# Designing a minibinder against a Collinsella HPr domain

The target is an HPr domain-containing protein from Collinsella. The patch our 93-residue minibinder covers is a largely hydrophobic helical surface, bordered by loops that offer polar side chains and exposed backbone.

Target sequence: MKTFEHTITDPQGFHARPVVLVASEAGKWSCDITVAARRAGEDAAGSPVPARDPLALMALDANAGDTLVVVLDGVDECEAEQGMRLACTF

Starting binder: DGRSLVEIALAILDLILLIRRRARKAGSKEADRAKAAKRALIAAAKNPDNEASIDELENFSKSKVYEFLSEEESERFRRALELFFKKIKKKRQ

Predicted starting complex, target first:
Amino acid sequence: MKTFEHTITDPQGFHARPVVLVASEAGKWSCDITVAARRAGEDAAGSPVPARDPLALMALDANAGDTLVVVLDGVDECEAEQGMRLACTF
Amino acid sequence: DGRSLVEIALAILDLILLIRRRARKAGSKEADRAKAAKRALIAAAKNPDNEASIDELENFSKSKVYEFLSEEESERFRRALELFFKKIKKKRQ
């Protein structure tokens, strides 16, 4: 199981373009990939959603300054982590 | 149009979030309505038989939300909603 965090710097937040890129990347891999949002100034992330579901990703309503918590669990989790980190450039 | 229901829904969501941001800056009640419309859109996109969510989204499209959009943004919003509702009707048959 792998976990990484990405703090959003894009002024538009986690909008449609980065959502599509993340969901597309997650679809390349067989491992289970989830994303949760931790609001700036809070300790805990909300409920995780499937990274392959772009509507669920948009529903996170993550904004600039919020942190995405990405969890990967499966046989290809190491390679998937590398790809997911590269997709997180927003 | 060759776009999927999900692709159309994402385009609508971007515009709803834009409305929400501008309405919040203005101190307008439309910010709360935009938040509710986002939930309704996601529910309708996931379940085309969700009549309550479709009705809520339609009511939002008739509200004062166009005050927070340019003429060009308003045209994109109307067209995207038209396509969304058309695809919803097809999926319910």

At the outset, the binder's first helix lays V6, L10 and L13 across target P54, L55 and M58, while its D14 hydrogen-bonds to the backbone of target A16. From the second helix, I42 meets target A59 and K46 meets L55. Binder R20 and K38 form salt bridges with target D61.

All structures here are models, and every effect on binding is a prediction drawn from them, not a measurement. Each mutant is built on the running best and compared with it.

1. L17R+L83T is predicted to bind far better and becomes the running best. Binder L17 only grazed target M58 and D61. Arginine reaches into the loops, forming a salt bridge with D61 and hydrogen bonds to N63 and the backbones of Q12 and A62. Binder position 83 stays off the interface, so R17 is the likelier contributor, although this pair cannot separate the two.

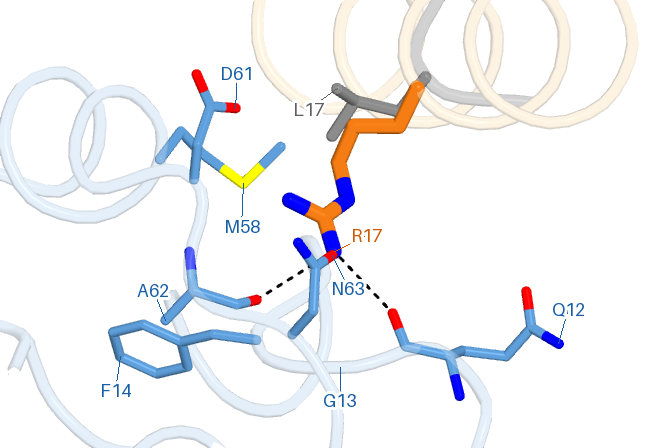
L17R, with the old side chain in gray, the new one in orange, and target residues including Q12, D61, A62 and N63 in blue. Here and below, any dashes link polar atoms that lie close in one sampled model; the text follows the consensus of the predictions, so the two can differ.

2. A9V ranks far worse. The alanine, on the binder's first helix, just brushes target L55, and with valine the complex cannot be modeled reliably. A branched side chain may be too bulky here.

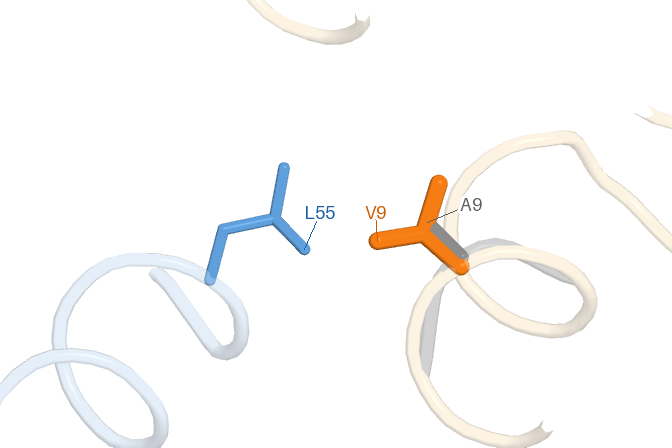
A9V beside target L55.

3. A9L is expected to hurt badly. Leucine suits a helix better than valine does, yet alanine's light touch on target L55 again gives way to an uncertain binding mode. That points toward size as the problem.

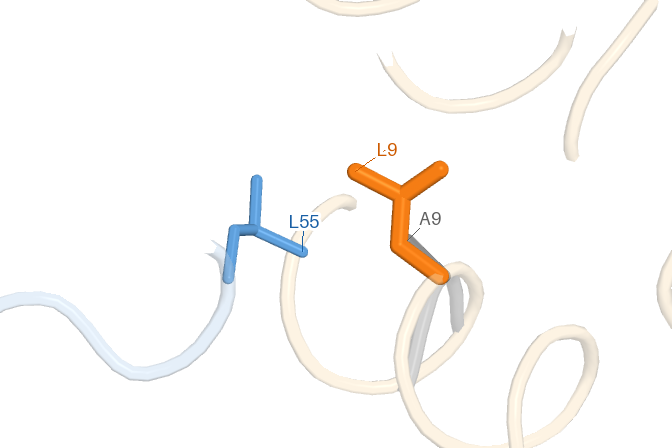
A9L beside target L55.

4. D14M+K46R is a much poorer predicted binder. In the running best, D14 rests on target A16 and hydrogen-bonds to its backbone, while K46 lies against L55 and pairs with D53. Methionine cannot replace aspartate's hydrogen bond, whereas arginine at least keeps lysine's charge. With no dependable docked structure, the blame remains unassigned.

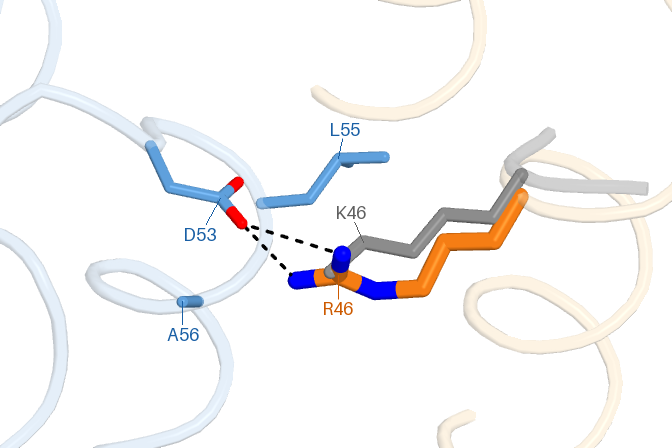
K46R near target D53, L55 and A56.

5. L10Y+K38M is predicted to be strongly deleterious. It replaces the leucine covering target P54 and M58 with a larger aromatic ring and removes the lysine paired with D61. The binder finds no convincing placement, and either mutation could be responsible.

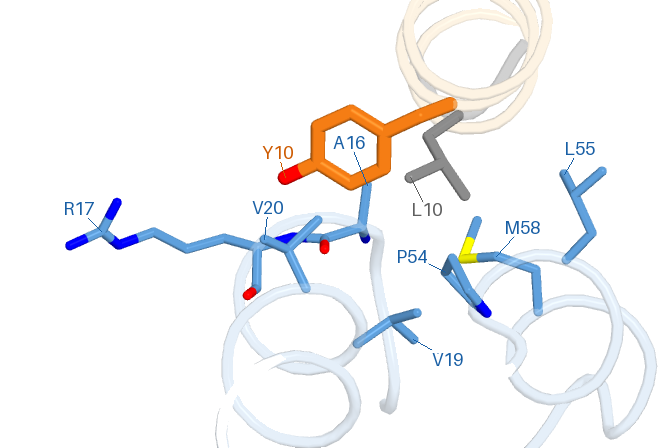
L10Y among target residues including A16, P54, L55 and M58.

6. I42L ranks worse. On the second helix, leucine keeps isoleucine's contact with target A59 and adds L55, which binder L10 now touches too. However, binder K46 loses both L55 and its salt bridge to D53. The altered branching seems to disturb the neighboring fit.

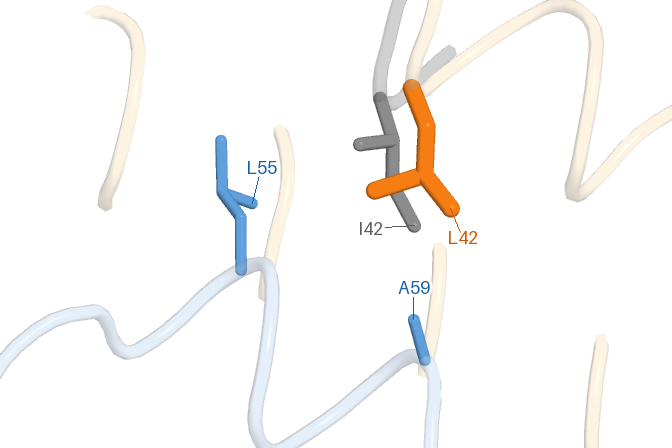
I42L with target L55 and A59.

7. R20H+A45I is predicted to bind worse. Histidine, shorter and mostly uncharged, gives up arginine's salt bridge to target D61. Isoleucine presses against target L55, which alanine only skimmed, but binder K46 loses L55 and D53, and K38 sits less closely against D61. Lost charge, crowding or both could explain the drop.

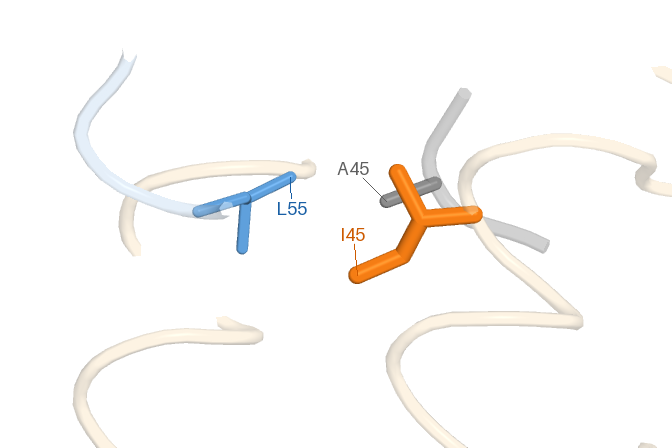
A45I against target L55.

8. R20K is predicted to be neutral, so R20 stays. Lysine preserves the salt bridge with target D61, although binder K38 loses some close contact with that residue. Either long, positively charged side chain appears to serve.

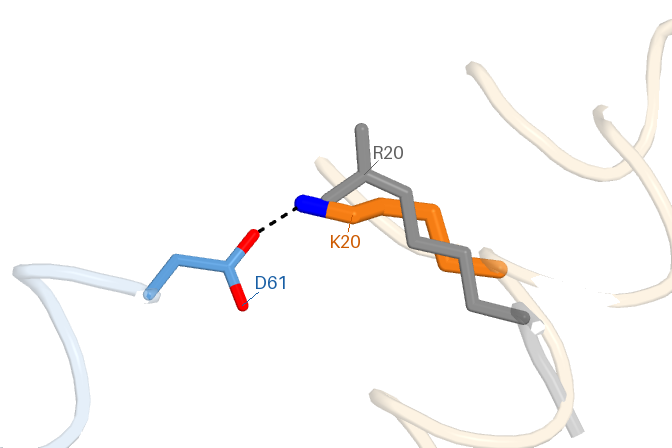
R20K with target D61.

9. A9I+D14I ranks far worse. It adds bulk beside target L55 and removes the carboxylate that hydrogen-bonds to the backbone of target A16. No trustworthy complex emerges. Since larger residues at binder position 9 already fare poorly alone, this says little about D14 itself.

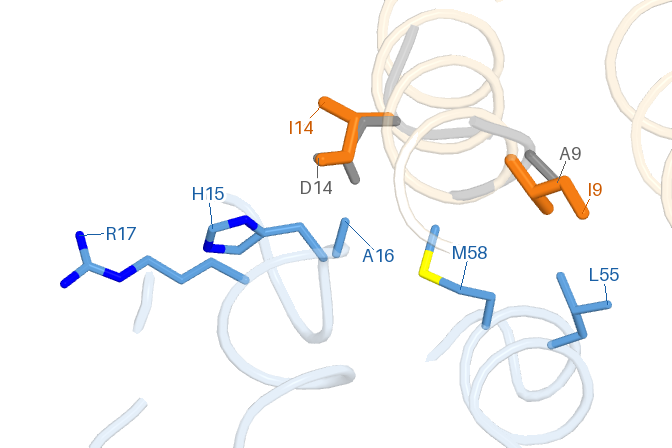
A9I and D14I laid onto the earlier design's pose, near target H15, A16, L55 and M58.

10. R17M is a poorer predicted binder. Methionine is long and flexible but lacks arginine's charged tip, so the bonds to target Q12, D61, A62 and N63 give way to glancing contact with Q12 and M58. Binder R21 now leans on Q12, apparently without making up the loss.

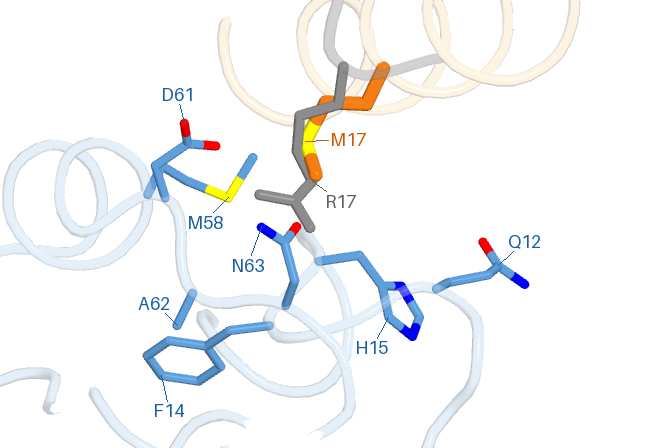
R17M near target Q12, M58, D61, A62 and N63.

11. R17M+K38L is expected to hurt severely. Both mutations replace a partner of target D61 with a nonpolar side chain, and the modeled docking becomes unreliable. The drop exceeds that of R17M alone, suggesting that leucine is a poor substitute at binder position 38, at least once R17 is gone.

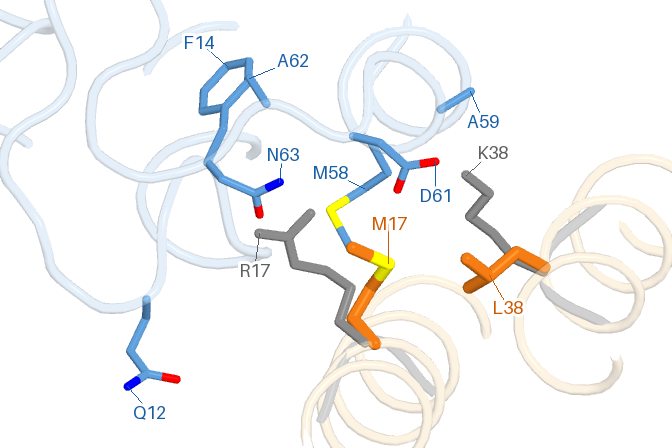
R17M and K38L laid onto the earlier design's pose, near target Q12, M58, D61 and N63.

12. L13A is predicted to bind better and is carried forward. Alanine still touches target M58, as leucine did, and the second helix now joins in. Binder I42 and K38 both contact M58, with K38 hydrogen-bonding to its backbone while easing away from D61 and keeping the salt bridge. Trimming the leucine probably lets M58 settle between the binder's helices.

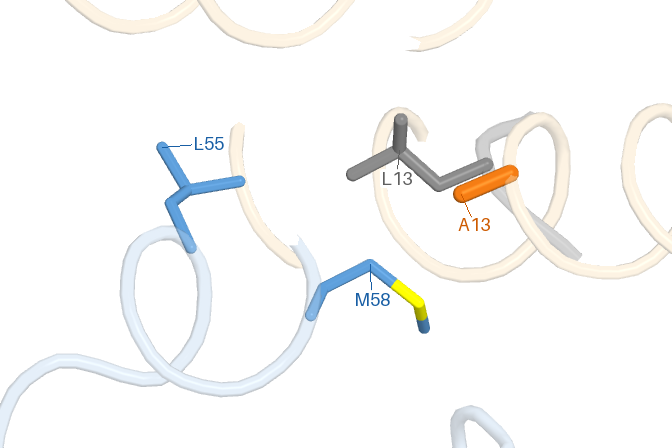
L13A with target L55 and M58.

13. K38Y is expected to help, making it the new running best. Tyrosine retains lysine's contact with target M58 and the hydrogen bond to its backbone, and it lies against D61 in place of the salt bridge. Binder V6 gains contact with target P54, while K46 loses its pairing with D53. A broad ring with a polar tip seems to outweigh charge here, perhaps because binder R17 and R20 already pair with D61.

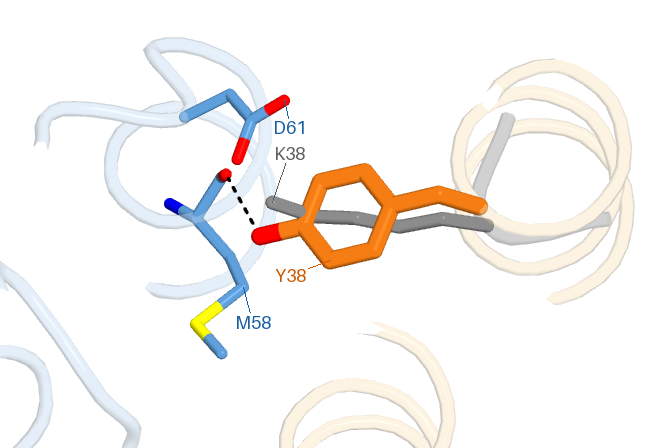
K38Y with target M58 and D61.

14. A9M ranks far worse. Methionine reaches target L55 and M58, going well beyond alanine's light touch, and binder L10 picks up target A16, but binder V6 loses L55. The contacts alone do not explain so large a drop, though it fits the pattern that every larger residue tried here fares badly.

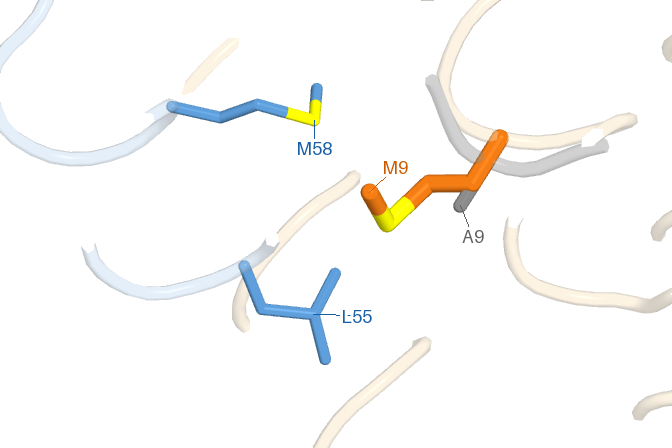
A9M against target L55 and M58.

15. R17L is predicted to be highly deleterious. The restored leucine touches target H15 but makes none of arginine's polar bonds. Binder V6 also loses target P54, and A13 loses M58. Because T83 is still present, this reversal supports R17 as the main source of the first mutant's gain.

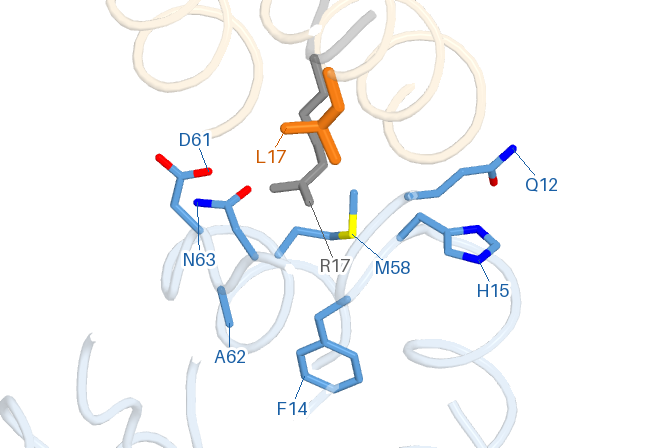
R17L near target Q12, H15, D61, A62 and N63.

16. K25A ranks about the same and is not kept. Neither lysine nor alanine at this first-helix position engages the target consistently, which probably explains the indifference. Binder V6 loses contact with target P54 at no evident cost.

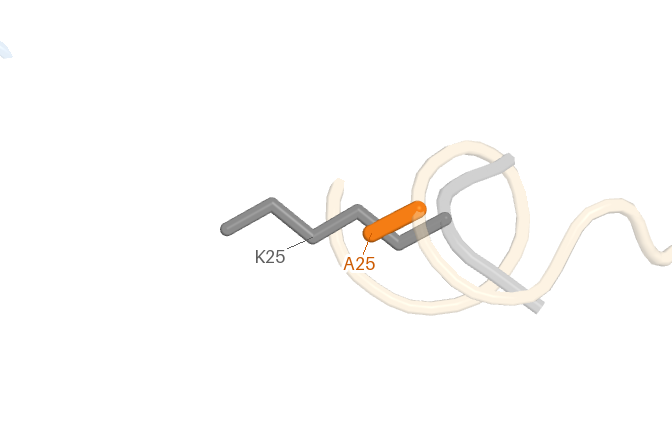
K25A, with no target residue close enough to be drawn.

The best design overall is mutant 13, which carries L13A+L17R+K38Y+L83T. It is a far better predicted binder than the start, and its interface is modeled with confidence.

Final binder: DGRSLVEIALAIADLIRLIRRRARKAGSKEADRAKAAYRALIAAAKNPDNEASIDELENFSKSKVYEFLSEEESERFRRALETFFKKIKKKRQ

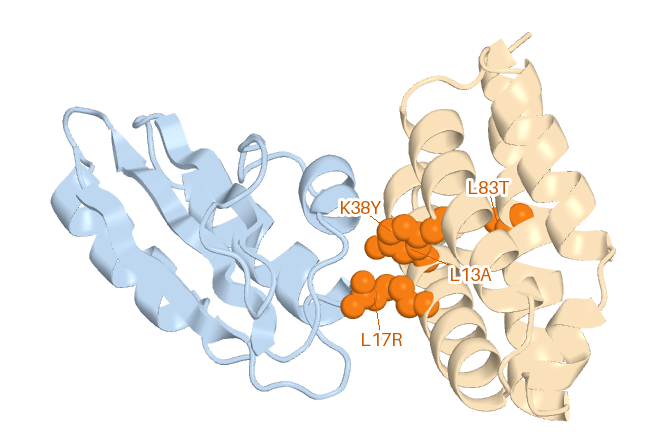
The final complex, with the target in pale blue, the binder in pale orange, and side chains that differ from the start as orange spheres.

So what does this target want? At its polar edge, the predictions favor arginine at binder position 17, where it links target Q12, D61, A62 and N63. They also favor a positive charge, arginine or lysine, at position 20, and tyrosine at 38 to cover target M58 and hydrogen-bond to its backbone. Binder D14 holds the backbone of target A16 and seems worth keeping, although it is never mutated alone.

Over the hydrophobic patch of target P54, L55, M58 and A59, the models prefer a close fit to added bulk: alanine at binder positions 9 and 13, and isoleucine over leucine at 42. Binder V6, L10, A45 and K46 complete that surface, though none is tested in isolation. The changes to avoid, by these predictions, are a larger side chain at position 9, a nonpolar one at 17, and extra hydrophobic contacts with target L55 that come at the expense of neighboring ones.